# A helical minibinder on a cytochrome b5-like domain

The surface that this binder covers is a patch of aromatic and aliphatic side chains, drawn from several short helices and loops and bordered by charged groups. It belongs to a cytochrome b5-like heme/steroid binding domain-containing protein from Ascomycota. The structures here are computer models, so every effect on binding is a prediction and not a measurement.

Target sequence: MSDAQKPERTRPRFAPKEPIELDPPQSTPISREFLAQCNGAEGSQQGNRLLIAIRGKVFDVTRNQDAYGPGKGYNIFCGSEASRALALTSLERKDVEGDLEGKLDDLTPEQIQTLVDWETFFGYRYNVVGLLEGSAFL

Starting binder, 75 residues: MSKKKIFKKLFSDFVKLLEKLKKVKDEKEFKKIEEELAFAPFFILHLIKKNPIDSGDIKLFFYYYYYFQKIRSKR

Backbone model:
């Protein structure tokens, strides 16, 4: 679309209109098993939490039920490492399942920049509550 | 699901949430929902950028996108 201009990175278009006060980022280790429970599913031990891992940082998106809650359009990212899906702008289950961290080597530099932009978008808005154990991104 | 079908679903969902936002009178609730909506237009913009979406659909999306930005700037 605007290949004639350099892509805007974290720039004002991703920042919220008013700064959101966030807790200091946490380094608490979070297992993949725990993360998987944090998707809003009824009956899950952690079903009241909505967590998304992006480049190994675990974001708590629980306050945004309208976007990420059960049955909502973006719930598919919750409970998983969503880096590949975000880089690809994908809502396909195959792009959030399994260990996808080693499957980013086929992405273009633009797709990687898209991922970084999304990480920044989330960083403006949601607390980092931990780090995903064994993440290749960290 | 094809990228065109994904676009139409996400766009329809965005429009529905925007219509909800138009009805909100409480300023704190408005700002909460406004920020909850912020992901969708950026995600849809990236989808348009990367995929062959029909030009009429893109035009309609930008109409609603600019309307969303307009009501954000007023509140």

The binder's second helix makes most of the initial contacts. Its Phe39, Phe42 and Phe43 lie against a patch that includes target Tyr74, Phe77, Trp118 and Phe121, while the first helix reaches target Leu91 and the third meets target Lys17. All mutations are in the binder. Each trial is made from, and compared with, the best design so far, initially the starting sequence.

1. Leu10Phe, Glu35Phe and Arg75Ala together are predicted to impair binding. Leu10 rests on target Tyr74 and Leu91, Glu35 forms a salt bridge with target Arg125, and Arg75 only grazes target Lys17. The variant cannot be placed reliably, so its contacts are unknown. Losing the charge pair and enlarging a packed leucine are both plausible costs.

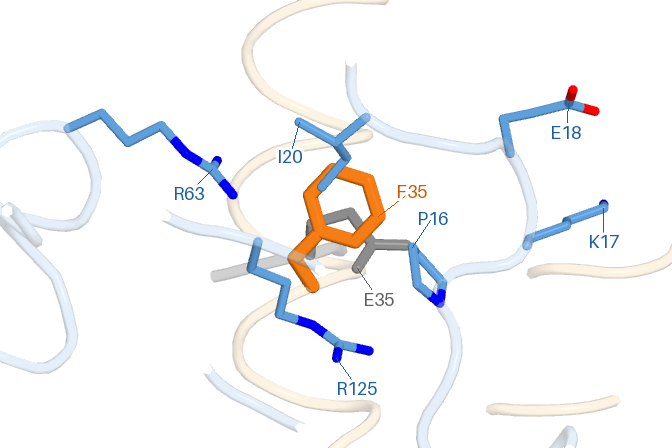
Glu35Phe, overlaid on the earlier pose near target Pro16, Arg63 and Arg125, with the old side chain gray, the new one orange and target residues blue. Here and below, any dashes link polar atoms that lie close in one sampled model; the discussion ignores those that don't recur across predictions.

2. The combination of Phe39Trp, Ala40Leu and Phe43Tyr is predicted to be damaging. Both phenylalanines pack against target Tyr74, Phe77 and Trp118, and Ala40 also touches that tyrosine. No dependable model of the complex emerges. All three replacements add bulk, which this closely packed region may be unable to accommodate.

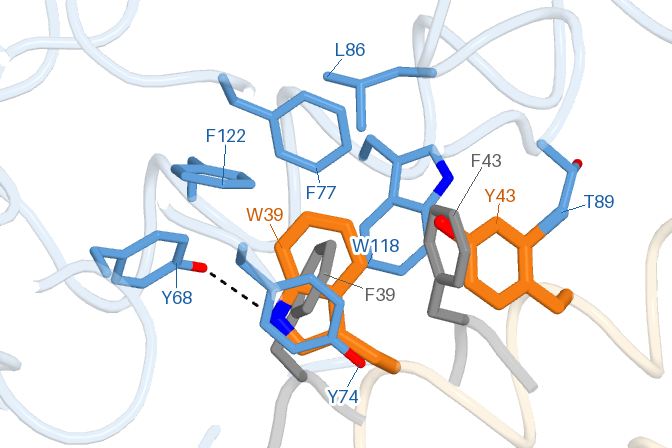
Phe39Trp and Phe43Tyr among target Tyr74, Phe77, Trp118 and Phe122.

3. With Glu36His and His46Tyr, binding is predicted to improve. Glu36 places a negative charge beside target Asp66, whereas histidine removes that repulsion and forms a hydrogen bond to it. Tyr46 keeps the histidine's packing on target Thr114 and Trp118, and adds a contact with target Thr89 and a hydrogen bond to target Asp117. Either change could account for the gain, which comes despite the loss of binder Lys20's salt bridge to target Asp66. Both are carried forward.

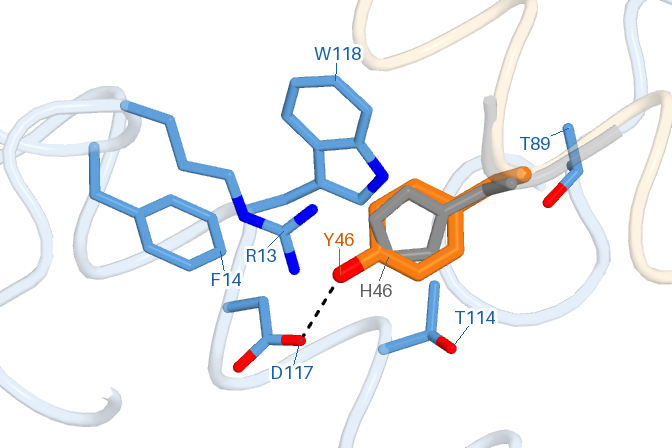
His46Tyr beside target Thr89, Thr114, Asp117 and Trp118.

4. Phe39Arg, Tyr46Phe and Ser73Ala are predicted to be damaging as a set. The variant has no convincing position on the target. Arginine puts a charge where Phe39 meets a cluster of aromatic rings, and Phe46 lacks the hydroxyl that bonds to target Asp117. Ser73 hardly reaches target Lys17, making it a less likely cause.

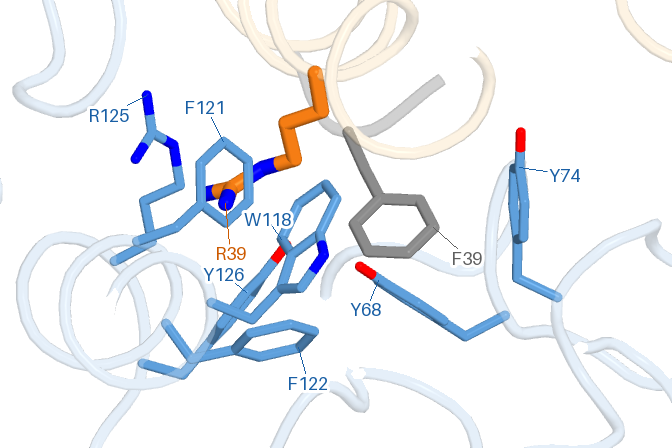
Phe39Arg, overlaid on the earlier pose among target Tyr68, Tyr74, Trp118 and Phe121.

5. Introducing Lys32Leu, Ala38Asp and Phe42Leu is predicted to improve binding greatly. Asp38 retains alanine's contact with target Phe121 and adds a salt bridge to target Arg125. Leu42 still packs on target Trp118 and Phe121, now touching target Phe14 in place of Arg13. Leu32 merely brushes target Arg63, and binder Glu34 gains a salt bridge with target Lys17. Better charge matching along this basic edge is a reasonable explanation, although no single mutation can be credited. All three are kept.

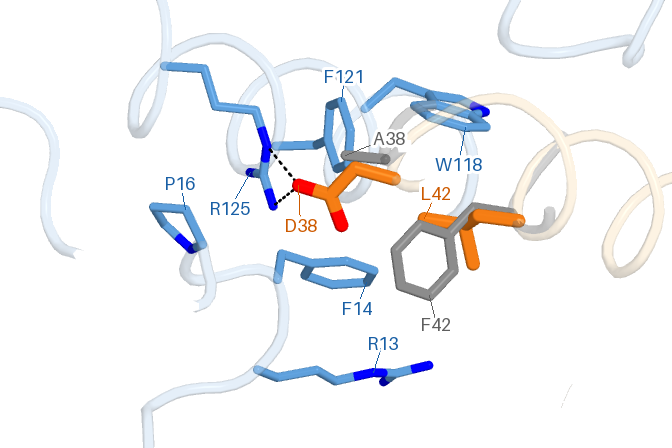
Phe42Leu and Ala38Asp near target Phe14, Trp118, Phe121 and Arg125.

6. Leu10Met, Phe39Asp and Phe43Ser are predicted to impair binding severely, and the binder's placement becomes uncertain. Leu10 contacts target Leu91, but the likelier cause is the replacement of both central rings with short polar groups. These would cover little of the aromatic patch, and burying an aspartate there would strip it of water without supplying a charged partner.

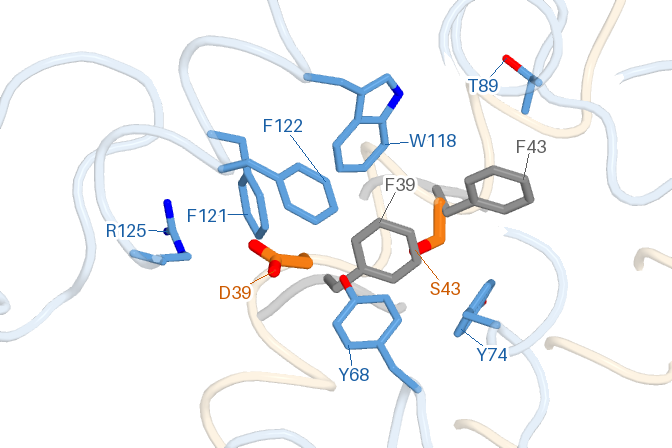
Phe43Ser and Phe39Asp, overlaid on the earlier pose near target Tyr74, Trp118 and Phe121.

7. His36Asp alone is predicted to be damaging. Histidine hydrogen-bonds to both the side chain and the backbone of target Asp66. Aspartate gives up these bonds, pairing instead with target Arg63 and packing on target Asn64. Other salt bridges appear, while binder Lys50 loses its hold on target Thr114. The new charge pairs apparently do not repay what is lost.

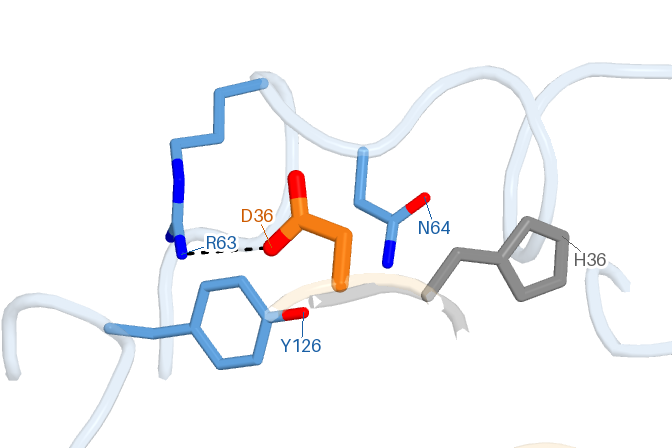
His36Asp near target Arg63, Asn64 and Tyr126, with the earlier binder overlaid on the new pose.

8. For Tyr46Trp, Arg72Ile and Arg75Met, the combined effect is predicted to be strongly damaging. No trustworthy complex is obtained. Tryptophan may be too large for the space beside target Trp118, or unable to reproduce tyrosine's bond to target Asp117. Arg72 bonds to target Lys17 through its backbone and Arg75 scarcely touches that residue, so the contacts say little about their replacements.

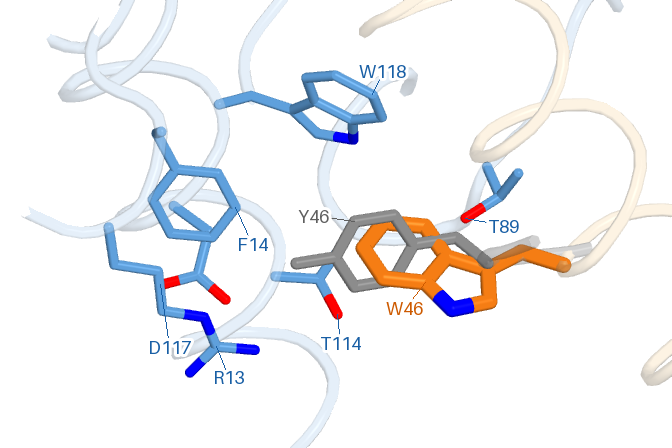
Tyr46Trp beside target Thr114, Asp117 and Trp118.

9. Glu34Asp, Phe39Lys and Arg72Asp are predicted to impair binding sharply, leaving no reliable pose. Shortening Glu34 could strain its salt bridge to target Lys17, and Lys39 brings a charge into the aromatic patch. Asp72 should remove a repulsion between Arg72 and target Arg11, but any such benefit does not rescue the variant.

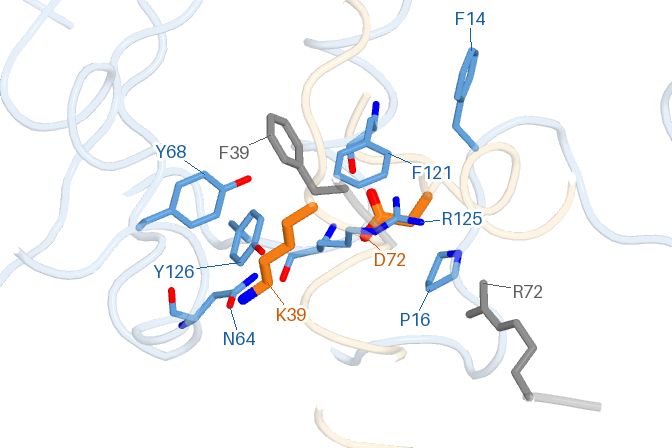
Phe39Lys and Arg72Asp, overlaid on the earlier pose with target Phe14, Tyr68, Phe121 and Arg125.

10. Combining Leu10Pro, Asp38Arg and Arg75Gln is predicted to be highly damaging. The model cannot settle on a complex. Proline tends to break helices and may distort the segment that touches target Leu91, while Arg38 would turn an attraction to target Arg125 into a repulsion. Either seems more consequential than changing the peripheral Arg75.

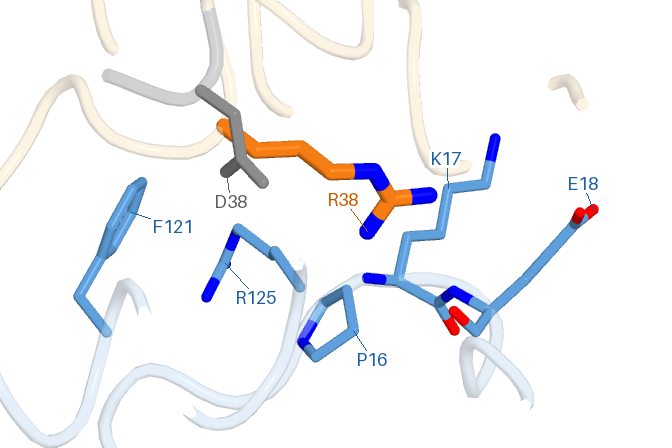
Asp38Arg, overlaid on the earlier pose near target Lys17, Phe121 and Arg125.

11. The single mutation His36Leu is predicted to impair binding severely. No credible pose remains. Leucine might replace histidine's packing on target Asp66 and Ala67, but its side chain cannot form hydrogen bonds. Taken with the acidic residues at this position, the result suggests a preference for a hydrogen-bond donor facing target Asp66.

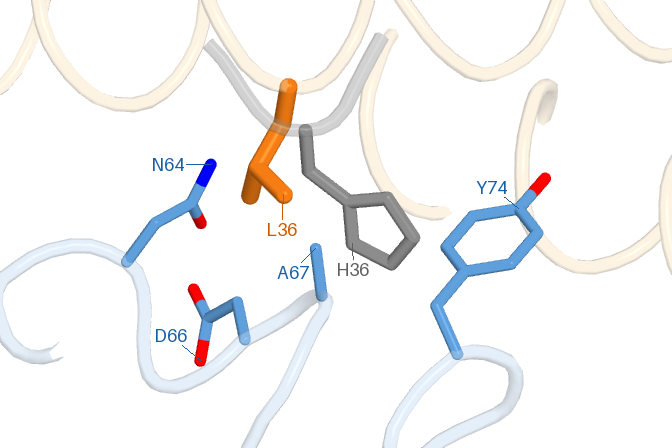
His36Leu beside target Asn64, Asp66 and Ala67.

12. Ile6Leu is predicted to be advantageous. Isoleucine only skims target Leu91, and leucine lightly touches both it and target Thr89. Binder Lys3 also gains a hydrogen bond to the backbone of target Leu88. These modest contacts do not fully explain the gain, though leucine's greater helix propensity may help seat the first helix. Leu6 is retained.

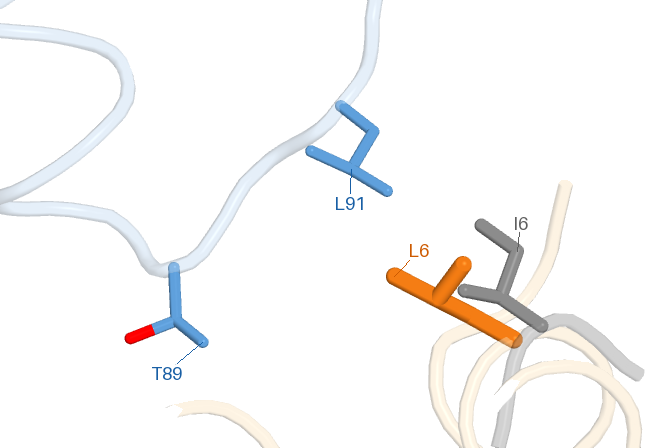
Ile6Leu next to target Thr89 and Leu91.

13. Tyr65Asp is predicted to be tolerated, with essentially no change in binding. The tyrosine has no lasting contact with the target, whereas aspartate forms a salt bridge with target Arg13. A charge pair exposed to water often contributes little, which may be the case here. The best design so far keeps Tyr65.

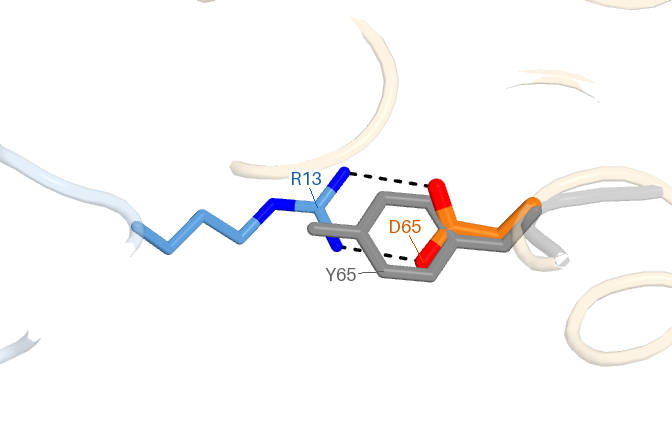
Tyr65Asp and target Arg13.

14. Together, Glu35Asn, Ala40Thr and Tyr46Asn are predicted to impair binding. Asn35 replaces a salt bridge to target Arg63 with glancing contacts. Asn46 touches target Thr89 but loses tyrosine's interactions with target Thr114, Asp117 and Trp118. Thr40 gains a hydrogen bond to target Tyr74, although binder Phe43 no longer packs on that ring. The losses seem to outweigh the added bond.

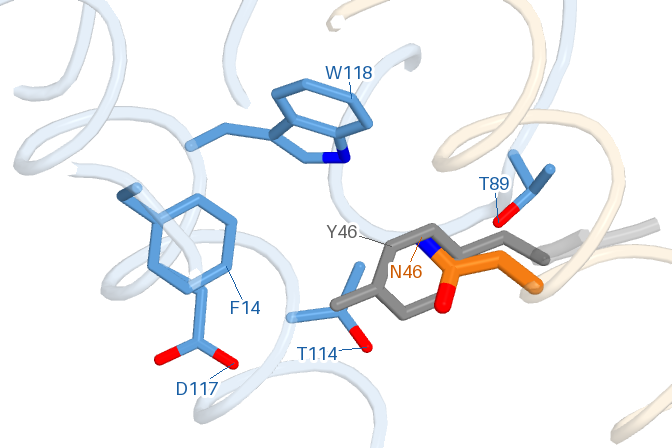
Tyr46Asn near target Thr89, Thr114, Asp117 and Trp118.

15. Glu35Tyr, Leu42Trp and Ser73Gln are predicted to be damaging overall. Tyr35 hydrogen-bonds to target Arg63 but cannot supply glutamate's charge. Trp42 contacts the same target residues as leucine (Phe14, Trp118 and Phe121), so its extra bulk finds no new partner. Gln73 loses serine's faint contact with target Lys17. The missing salt bridge is one possible cause.

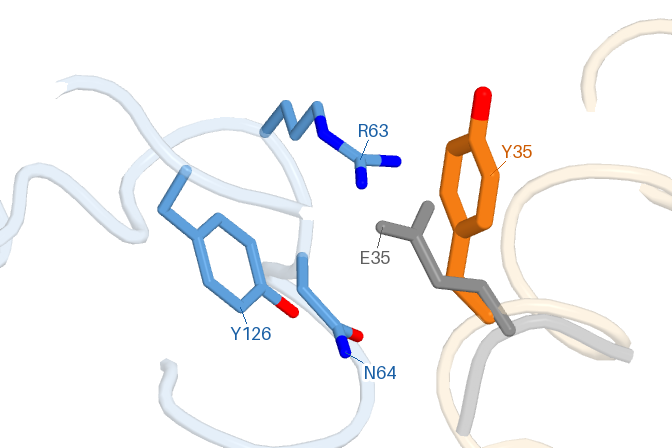
Glu35Tyr near target Arg63, Asn64 and Tyr126.

16. On its own, Phe43Ile is predicted to be very damaging. Phenylalanine spans target Tyr74, Phe77, Thr89, Leu91 and Trp118, and with isoleucine no well-defined complex is found. Hydrophobicity alone is evidently insufficient, and a shorter, branched side chain probably cannot fill the space occupied by the flat ring.

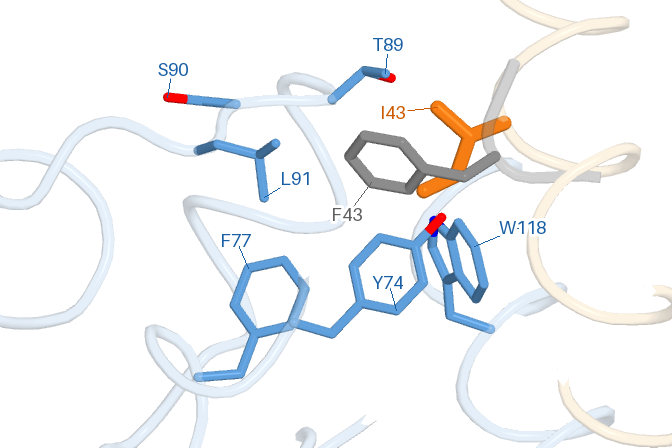
Phe43Ile among target Tyr74, Phe77, Thr89, Leu91 and Trp118.

17. The set Leu21Ala, Glu35Asp and Ser73Asn is predicted to be advantageous. Asp35 keeps the salt bridge to target Arg63, adds another to target Arg125 and hydrogen-bonds to target Tyr126. Asn73 forms a backbone hydrogen bond with target Lys17, and binder Lys20 again pairs with target Asp66. Position 21 makes no persistent target contact in either form. The shorter acid appears well suited to the two arginines, but its contribution is not isolated. All three mutations are carried forward.

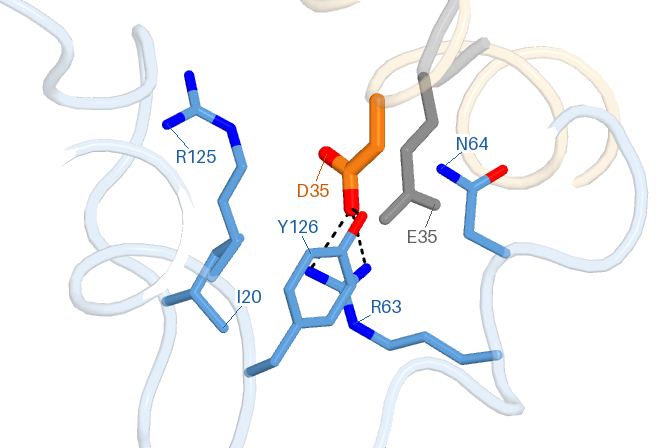
Glu35Asp with target Arg63, Arg125 and Tyr126.

18. Asp13Glu with Arg72Val is predicted to impair binding greatly, and the binder cannot be positioned with confidence. Asp13 has no regular target partner, and Arg72 bonds to target Lys17 through backbone atoms that valine also has. The contacts therefore do not explain the result, although valine's low helix propensity might disturb the third helix.

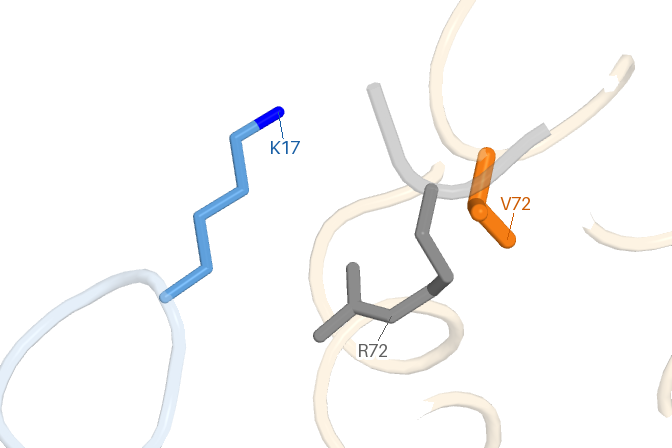
Arg72Val, overlaid on the earlier pose beside target Lys17.

19. Asp13Glu, Tyr66Asn and Arg72Val are jointly predicted to be strongly damaging. Again no reliable complex results. Binder Tyr66 makes no sustained target contact, and replacing it does not rescue the other two mutations, whose separate effects remain unknown.

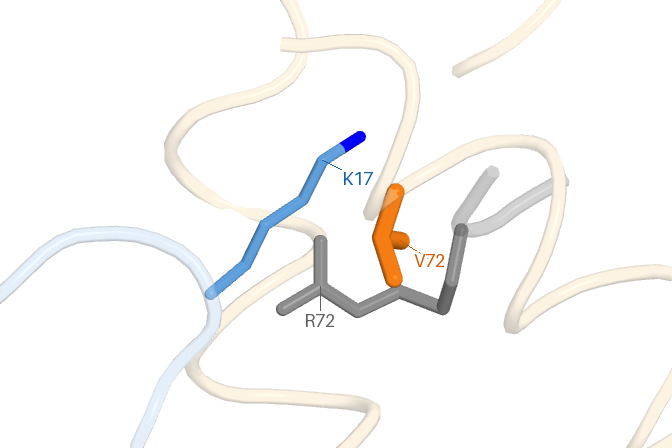
Arg72Val in the triple variant, overlaid on the earlier pose beside target Lys17.

The best design overall comes from trial 17 and carries Ile6Leu, Leu21Ala, Lys32Leu, Glu35Asp, Glu36His, Ala38Asp, Phe42Leu, His46Tyr and Ser73Asn. Its interface is modeled with confidence, and it is predicted to bind far better than the starting design.

Final sequence: MSKKKLFKKLFSDFVKLLEKAKKVKDEKEFKLIEDHLDFAPLFILYLIKKNPIDSGDIKLFFYYYYYFQKIRNKR

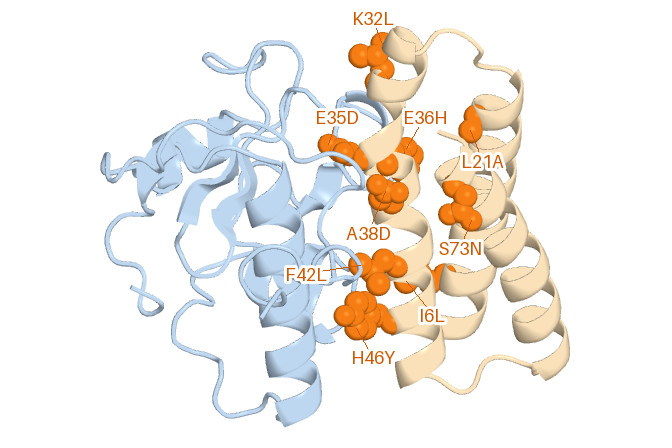
The final complex, with the target pale blue, the binder pale orange and side chains that differ from the start as orange spheres.

The predictions favor a binder whose second helix lays a nonpolar core on the target's aromatic patch, with phenylalanine at positions 39 and 43 and leucine at 42. The case for Phe43 is the most direct, since Phe39 is only ever replaced alongside other residues. Around this core, they favor histidine at 36 to bond with target Asp66, tyrosine at 46 to pack on target Trp118 and reach target Asp117, and aspartate at 35 between target Arg63 and Arg125. Asp38 belongs to an advantageous set, although its salt bridge is absent from the final model. Leucines at 6 and 10 cover target Leu91, and residues 72 and 73 hold target Lys17 through their backbones.

The predictions argue against charge or extra bulk in the core, an acid or leucine at 36, and proline in the first helix. Variants that lose the acid at 35 or replace Arg72 also fare poorly, though always with other mutations present. An added salt bridge at the periphery is not enough by itself to improve predicted binding.